Target, a bacterial xanthine phosphoribosyltransferase: MSYNAEKYVTWDEIQGRCLELARQILQTGKTYKKILVITRGGMFPAGILARELDIRHIETVCIDTYDTQTRKEPVLLKTPAVDYTQDVLVVDDLVDTGATLKMLRSMLQDSLVVTIFAKPEGEALVDLYHEKIAQNVWVRFPWDTYRQYVKPLAHEARGDGRD

Starting design, a 72-residue minibinder: MKKVIEIDMNKETAKEFLEWVKKNNIKASAGMHQAEDGEFVVVVKTDEEDYDLSFKTIKEALDFLRELQKII

Folding the sequences together gives this model.
């Protein structure tokens, strides 16, 4: 997959978009008492939504990407508890192709899946997203960069990406 | 590449759309967002055409989305 552009997102933008998303969720008239967070990116909007919606019961689903020579696929590292698959608010930061959501949807019932951003390939796999972004745009979140893209510190210590 | 068909929705057109989807066994997926003009848009993606279905309130949009999700 090649990217033709970048979108830098600030913490202020994240807070503003999540506040508006919380208002939209309240406007549905439905009250959600539990959040299921798609890690790791979903942790950041989920913190804001949990605060604004006054939700204290939060669980994560742990997903990794199985990277082989032939394909990338999401791997569920932990099955969510049964009571976090029904009538819950499911939160992620961005839906790209929707592979993670395709895997999780069969486990969910009467839940609202929300993201801050959605790309065209995945936008119809979330229930509610705040902003559409073009498929070929690399979104740079503030938790991945401060003012420019940087590697995780753990990679720096091992010399990853030296070549 | 697909053309996006834009429709301003009301109760009658929502019912007609759902009946059309059910009658023709349309394969689709759907989600929603709020557009810049403040209306709520249900995005419906099908094999042939995509649709932007605009509603005045999130309750109307969500109610429609839930009904659609039951039949797609």
């Amino acid at each position: 997959m090649s990217y033709n552009a970048e979108k830098y997102v600030t913490w202020d933008e994240i807070q503003g978009r999540c506040l508006e998303l919380a208002r939209q969720i309240l406007q549905t008239g439905k009250t959600y008492k539990k959040i299921l967070v798609i890690t790791r990116g979903g942790m950041f909007p989920a913190g804001i939504l949990a605060r604004e919606l006054d939700i204290r019961h939060i669980e994560t689903v742990c997903i990794d990407t199985y990277d082989t020579q032939t394909r990338k696929e999401p791997v569920l590292l932990k099955t969510p508890a049964v009571d976090y698959t029904q009538d819950v608010l499911v939160v992620d930061d961005l839906v790209d192709t929707g592979a993670t959501l395709k895997m999780l949807r069969s486990m969910l019932q009467d839940s609202l899946v929300v993201t801050i951003f959605a790309k065209p390939e995945g936008e119809a796999l979330v229930d509610l997203y705040h902003e559409k972004i073009a498929q070929n745009v690399w979104v740079r979140f503030p938790w991945d960069t401060y003012r420019q893209y940087v590697k995780p510190l753990a990679h720096e210590a091992r010399g990853d990406g030296r070549d | 590449m697909k053309k996006v068909i834009e429709i301003d929705m009301n109760k009658e057109t929502a019912k007609e759309f759902l009946e059309w989807v059910k009658k023709n066994n349309i394969k689709a997926s759907a989600g929603m967002h709020q557009a810049e003009d403040g209306e709520f848009v249900v995005v419906v993606k099908t094999d042939e055409e995509d649709y932007d279905l605009s509603f005045k309130t999130i309750k109307e949009a969500l109610d429609f989305l839930r009904e659609l999700q039951k039949i797609i």

The site comprised a target helix bearing Gln24, Gln27 and Thr28, and the stretch from Glu123 to Tyr129. The binder's second strand made backbone hydrogen bonds along that stretch, with its third strand and second helix on either side. All complexes were modeled, so every structure and binding outcome here is a prediction, not a measurement. Each mutant carried edits to the parent, the best binder so far.

## Mutant 1

In the Leu62Phe variant, predicted recognition of the target was far poorer than in the parent. Binder Leu62 had rested against target Thr28, but the mutant could not be placed reliably, leaving the cause unclear.

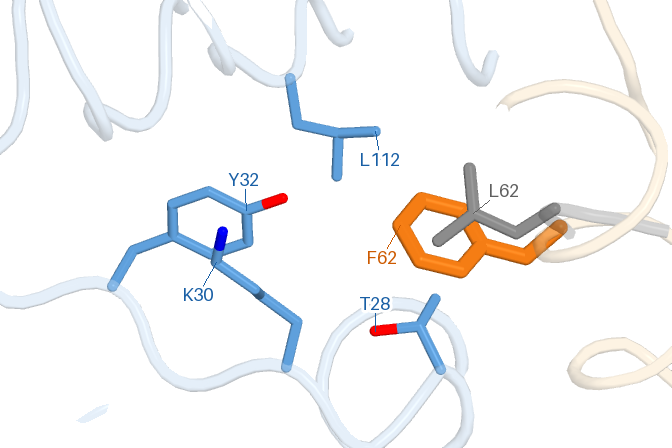
Leu62Phe near target Thr28 and Lys30, with the old side chain gray, the new one orange and target residues blue. The close-ups each come from a single predicted structure, whose polar contacts are dashed; the text goes by what most predictions agree on, which may be fewer bonds.

## Mutant 2

With Ala30Trp/Ile58Gln/Lys59His, the modeled interaction was greatly weakened. No dependable complex emerged. Binder Ala30 had bonded to the backbone of target Ala124, Lys59 had touched target Thr28, and Ile58 had covered target Gln24, Gln27, Thr28 and Leu128. Losing that nonpolar cover may have contributed.

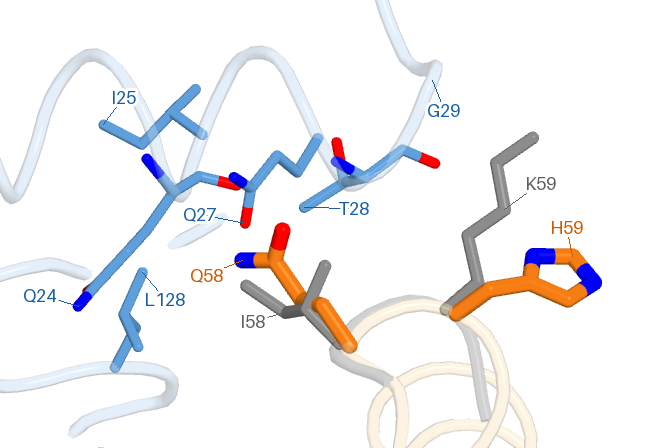
Ile58Gln/Lys59His, overlaid on the parent's pose, near target Gln24, Thr28 and Leu128.

## Mutant 3

The interface after Phe40Trp was predicted to be far more stable. Binder Phe40 had contacted target Gln24; tryptophan kept that contact and also reached target Leu128, probably burying more nonpolar surface. This mutant became the parent.

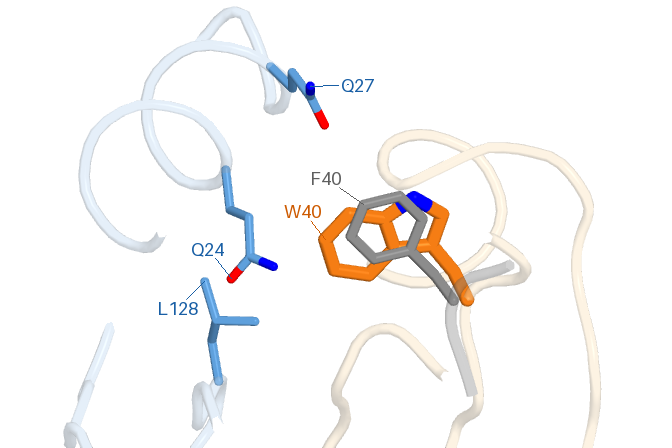
Phe40Trp beside target Gln24 and Leu128.

## Mutant 4

For Gly31Asp/Met32Phe/Arg66Lys, predicted binding was much lower. The model found no convincing arrangement. Binder Gly31 had grazed target Glu123 and Asp127, which might repel aspartate. The edits also altered Met32, backbone-paired with target Asp127 and Tyr129, and Arg66, salt-bridged to target Asp127.

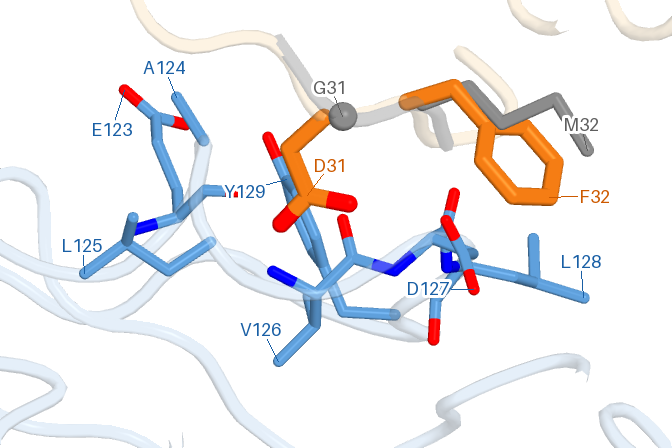
Gly31Asp/Met32Phe, overlaid on the parent's pose, along target Glu123 to Tyr129.

## Mutant 5

In the Gly31Asp/Val43Arg variant, computed recognition fell far below the parent's. Its placement was uncertain. Binder Val43 had touched target Glu123, and arginine's complementary charge did not rescue a design again carrying Asp31.

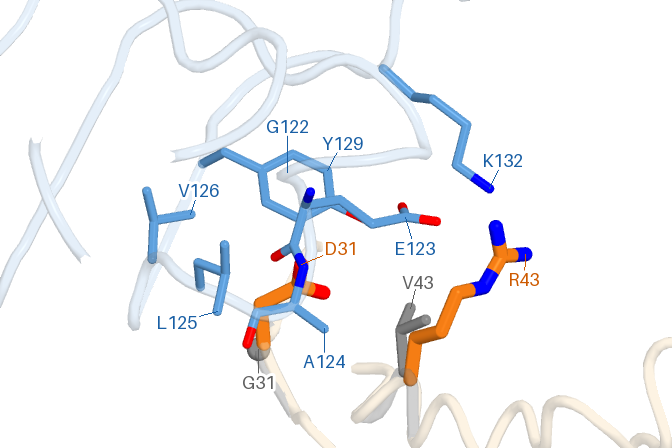
Gly31Asp/Val43Arg, overlaid on the parent's pose, near target Glu123 and Ala124.

## Mutant 6

With Gly31Tyr, the predicted interaction was sharply weakened. No reliable complex formed. Binder Gly31 had lain near target Ala124, Val126 and Asp127, and this lone, uncharged substitution suggested too little room for a ring.

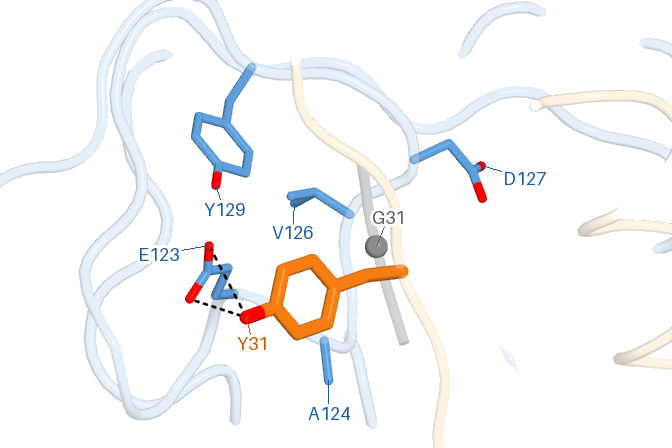
Gly31Tyr near target Ala124, Val126 and Asp127.

## Mutant 7

The modeled interface after His33Tyr/Trp40Thr/Leu65Glu was much less stable. Binder Tyr33 kept histidine's contact with target Tyr129 and added Lys132. However, Thr40 lost hold of target Gln24 and Leu128, and Glu65 put negative charge beside target Asp127, where leucine had rested. Binder Gln69 also lost its hydrogen bond to that aspartate. These losses probably outweighed new contacts with target Leu112 and Tyr32.

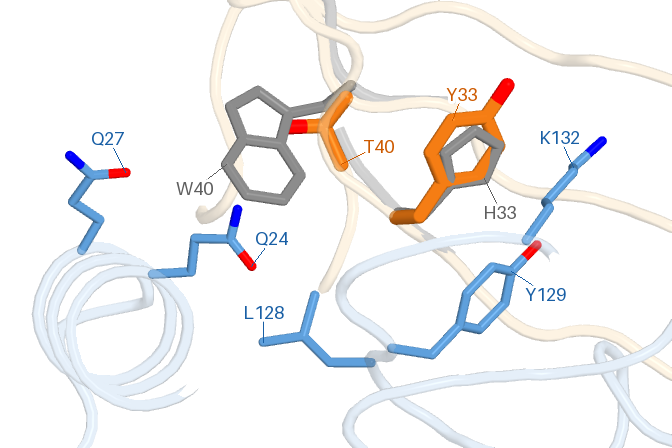
His33Tyr/Trp40Thr near target Gln24, Leu128 and Tyr129.

## Mutant 8

For Ala30Tyr/Gly31Lys/Leu62Gln, computed binding was far lower. The binder had no clear placement. Its paired strand gained long side chains, plausibly crowding target Ala124, while polar glutamine replaced a leucine that had touched target Thr28 and Lys30.

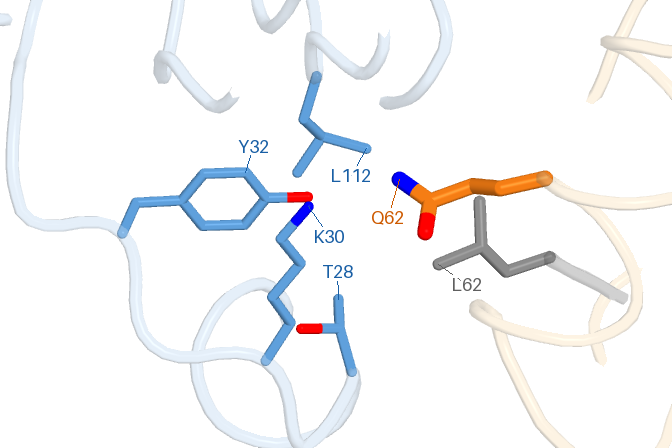
Leu62Gln near target Thr28 and Lys30.

## Mutant 9

In the Ala30Ser/Trp40Phe/Lys45Ser variant, predicted recognition was much poorer. No trustworthy complex resulted. Besides altering the paired strand, the edits undid the helpful tryptophan and removed binder Lys45, which had salt-bridged target Glu123 and hydrogen-bonded to the backbone of target Pro120. Serine was probably too short to substitute.

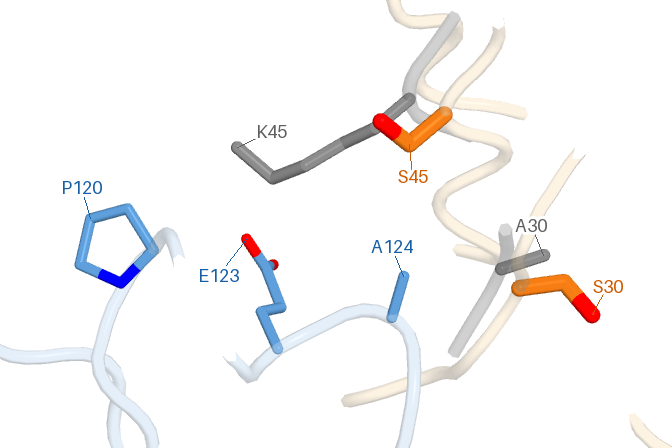
Ala30Ser/Lys45Ser near target Pro120, Glu123 and Ala124.

## Mutant 10

With Ser29Asn/Gly31Ala, the modeled interaction was strengthened. Binder Asn29 kept serine's contact with target Ala124 and added Leu125. Where glycine had only grazed the surface, Ala31 nestled against target Ala124, Val126, Asp127 and Tyr129, though binder Val43 left target Glu123. A methyl group seemed to fill a space too tight for larger groups, but either edit could have supplied the gain. Both were carried forward.

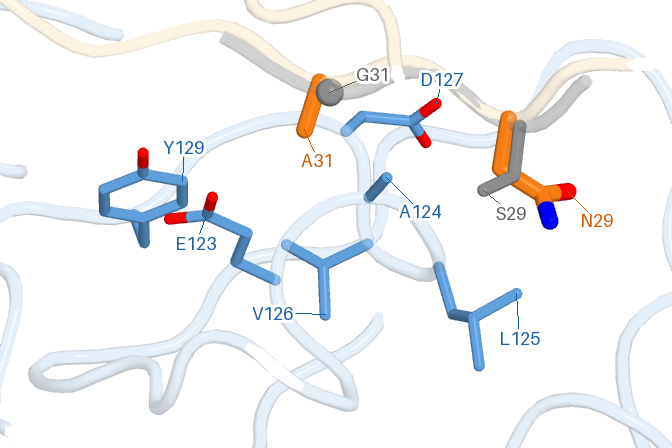
Ser29Asn/Gly31Ala along target Ala124 to Tyr129.

## Mutant 11

The interface after Lys45Glu/Leu62Val/Gln69Phe was predicted to be far less stable. Its geometry was unresolved. The edits reversed the charge facing target Glu123, shortened the side chain against target Thr28 and removed the group hydrogen-bonding to target Asp127. Any could have hurt.

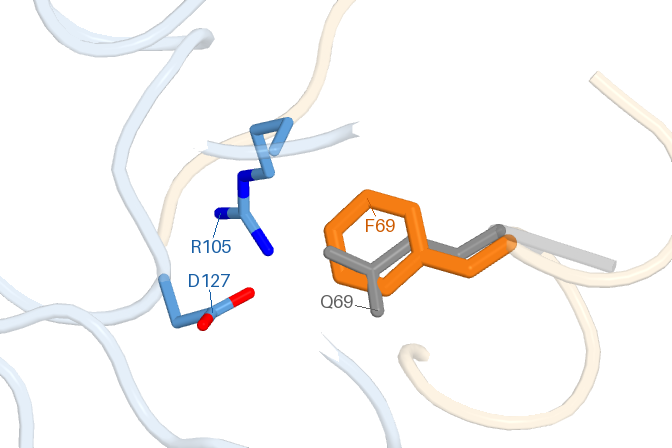
Gln69Phe, overlaid on the parent's pose, near target Arg105 and Asp127.

## Mutant 12

For Arg66Met, predicted binding was much lower. Binder Arg66 had salt-bridged target Asp127 and hydrogen-bonded to the backbone of target Ser111. Uncharged methionine only brushed Asp127, suggesting that these polar links mattered in this parent.

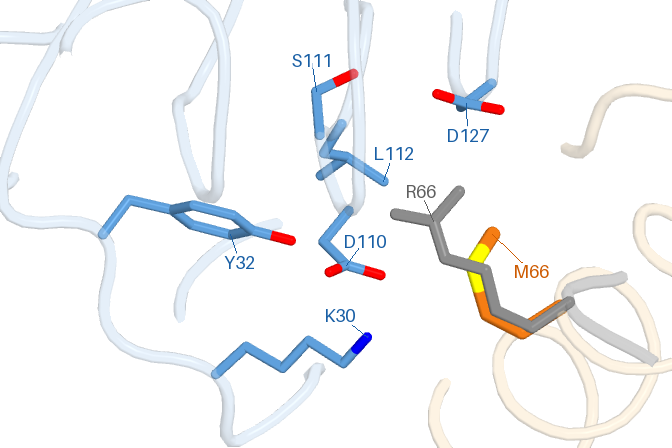
Arg66Met near target Ser111 and Asp127.

## Mutant 13

In the Gln34Asp variant, modeled recognition was far poorer. Aspartate preserved the hydrogen bond to target Gln24, while binder Ala31 lost touch with target Tyr129. So small a change hardly explained the drop, although repulsion from nearby target Glu20 was possible.

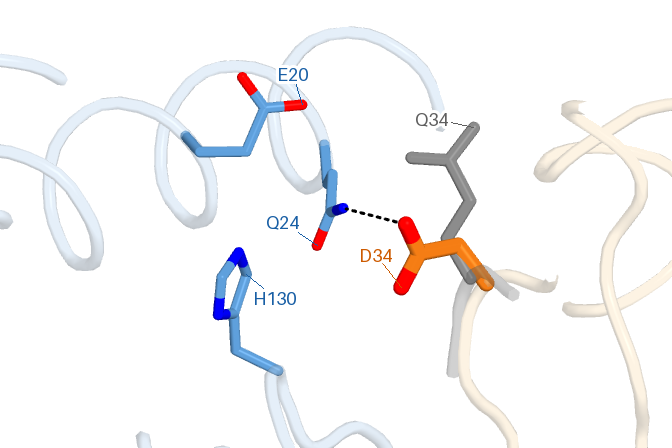
Gln34Asp near target Glu20 and Gln24.

## Mutant 14

With His33Tyr/Lys45Phe, the computed interaction was greatly weakened. The complex could not be modeled with confidence. Binder His33 had leaned on target Tyr129, a contact tyrosine had kept earlier, so suspicion fell more on losing lysine's bonds to target Pro120 and Glu123.

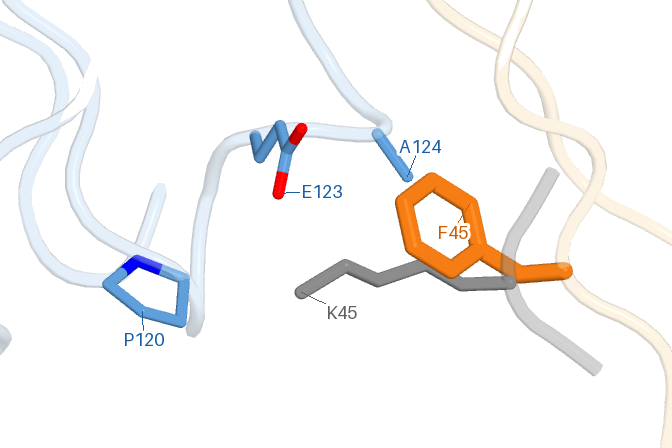
Lys45Phe near target Pro120 and Glu123.

## Mutant 15

The predicted interface after Ile7Met/Leu62Phe/Gln69Lys was more stable. Binder Lys69 replaced glutamine's hydrogen bond to target Asp127 with a salt bridge and also bonded to the backbone of target Val126. Phe62 kept the target Thr28 contact and reached Lys30, while binder His33 gained a hydrogen bond to target Tyr129. Position 7 made no lasting contact before or after.

Lys69 offered the likeliest explanation, but was never tested alone. Leu62Phe had fared badly in the starting design, so its effect apparently depended on the surrounding sequence. All three edits entered the parent.

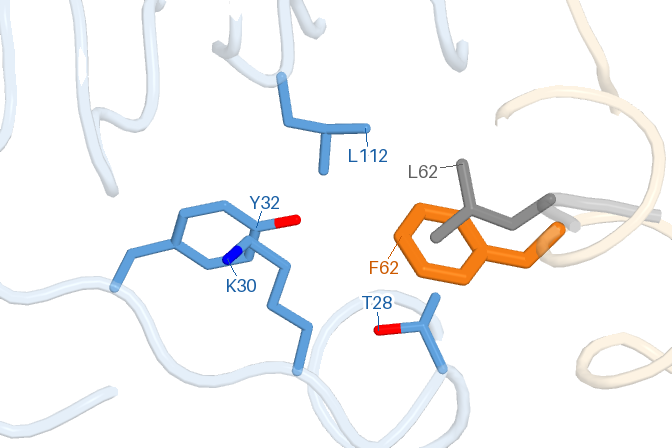
Leu62Phe near target Thr28 and Lys30.

## Mutant 16

For Asn29Phe/Lys45Trp, modeled binding was far lower. Binder Trp45 still touched target Glu123 and Ala124 but lacked lysine's polar bonds, and Phe29 lost target Leu125. Binder Ala30 lost its backbone bond to target Ala124, and Ala31 left target Ala124 and Val126, suggesting that the strand had loosened. Binder Phe62 gained target Leu112, but Lys69 approached the like-charged target Arg105.

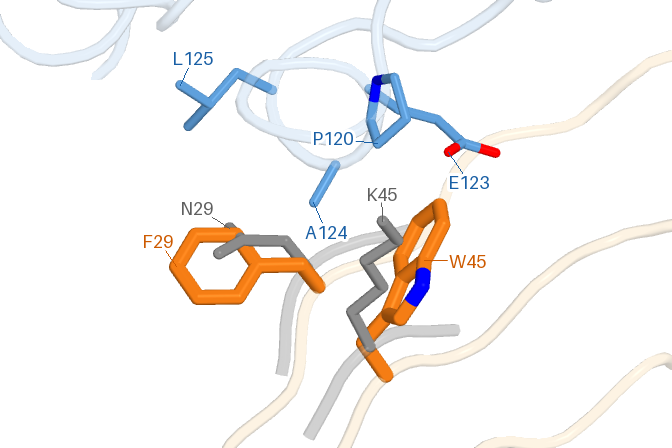
Asn29Phe/Lys45Trp near target Glu123, Ala124 and Leu125.

## Mutant 17

In the Asn29Trp/Met32Glu variant, predicted recognition was much poorer. No credible placement was found. Tryptophan may have crowded target Ala124 and Leu125, while glutamate replaced the methionine lying against target Leu128 and brought negative charge near target Asp127.

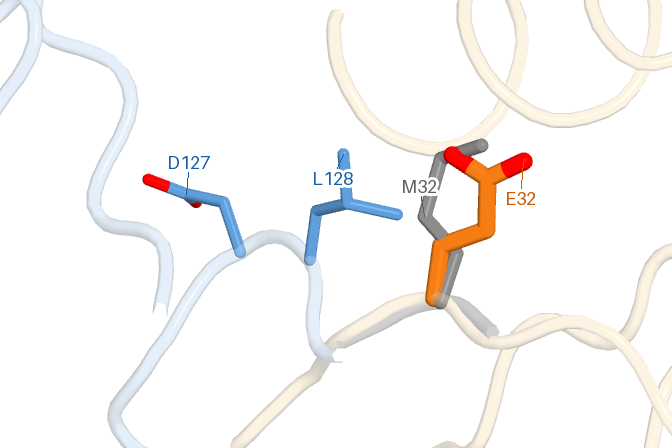
Met32Glu, overlaid on the parent's pose, beside target Asp127 and Leu128.

## Mutant 18

With Gln34Arg/Trp40Glu/Lys45Glu, the modeled interaction was severely weakened. Binder Gln34 had by now only skimmed target Glu20 and Gln24; arginine hydrogen-bonded to target Gln27, and binder Val43 regained target Glu123. But Glu40 lost target Leu128 and scarcely reached Gln24, while Glu45 faced target Glu123 with like charge instead of a salt bridge. Those changes probably dominated.

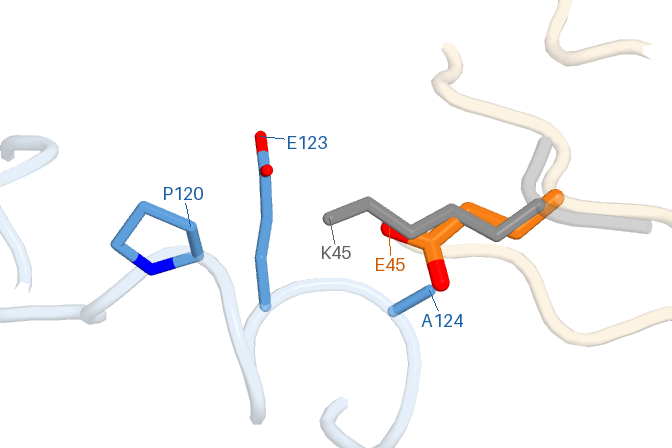
Lys45Glu near target Pro120, Glu123 and Ala124.

## What the predictions favored

The best design was mutant 15, carrying Ile7Met/Ser29Asn/Gly31Ala/Phe40Trp/Leu62Phe/Gln69Lys. Its interface was modeled with confidence, and its predicted binding far exceeded the starting design's.

Final sequence: MKKVIEMDMNKETAKEFLEWVKKNNIKANAAMHQAEDGEWVVVVKTDEEDYDLSFKTIKEAFDFLRELKKII

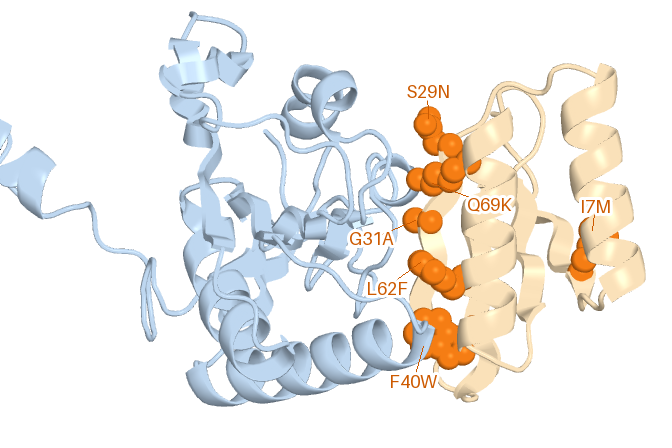
The final complex, with the target pale blue, the binder pale orange and side chains differing from the start as orange spheres.

The predictions favored a binder strand paired through the backbones of positions 30 and 32 with target Ala124, Asp127 and Tyr129. Along it, the best design had asparagine at 29, small alanines at 30 and 31, methionine at 32 and histidine at 33. Tryptophan at binder 40, spanning target Gln24 and Leu128, gave the clearest single gain. Nonpolar residues at binder 58 and 62 covered the surface around target Thr28, though phenylalanine at 62 depended on context.

The models also favored positive charge facing the target's acids: binder Lys45 at Glu123, and binder Arg66 or Lys69 at Asp127. Arg66 mattered in an earlier parent, but in the final complex Lys69 held the salt bridge and Arg66 lay near the like-charged target Lys30.

The predictions argued against bulk at binder 29 to 31, acidic side chains at 31, 32, 34, 40, 45 or 65, and giving up Trp40 or Lys45. Most of those warnings came from combined edits, so they remained less certain than the single-edit results.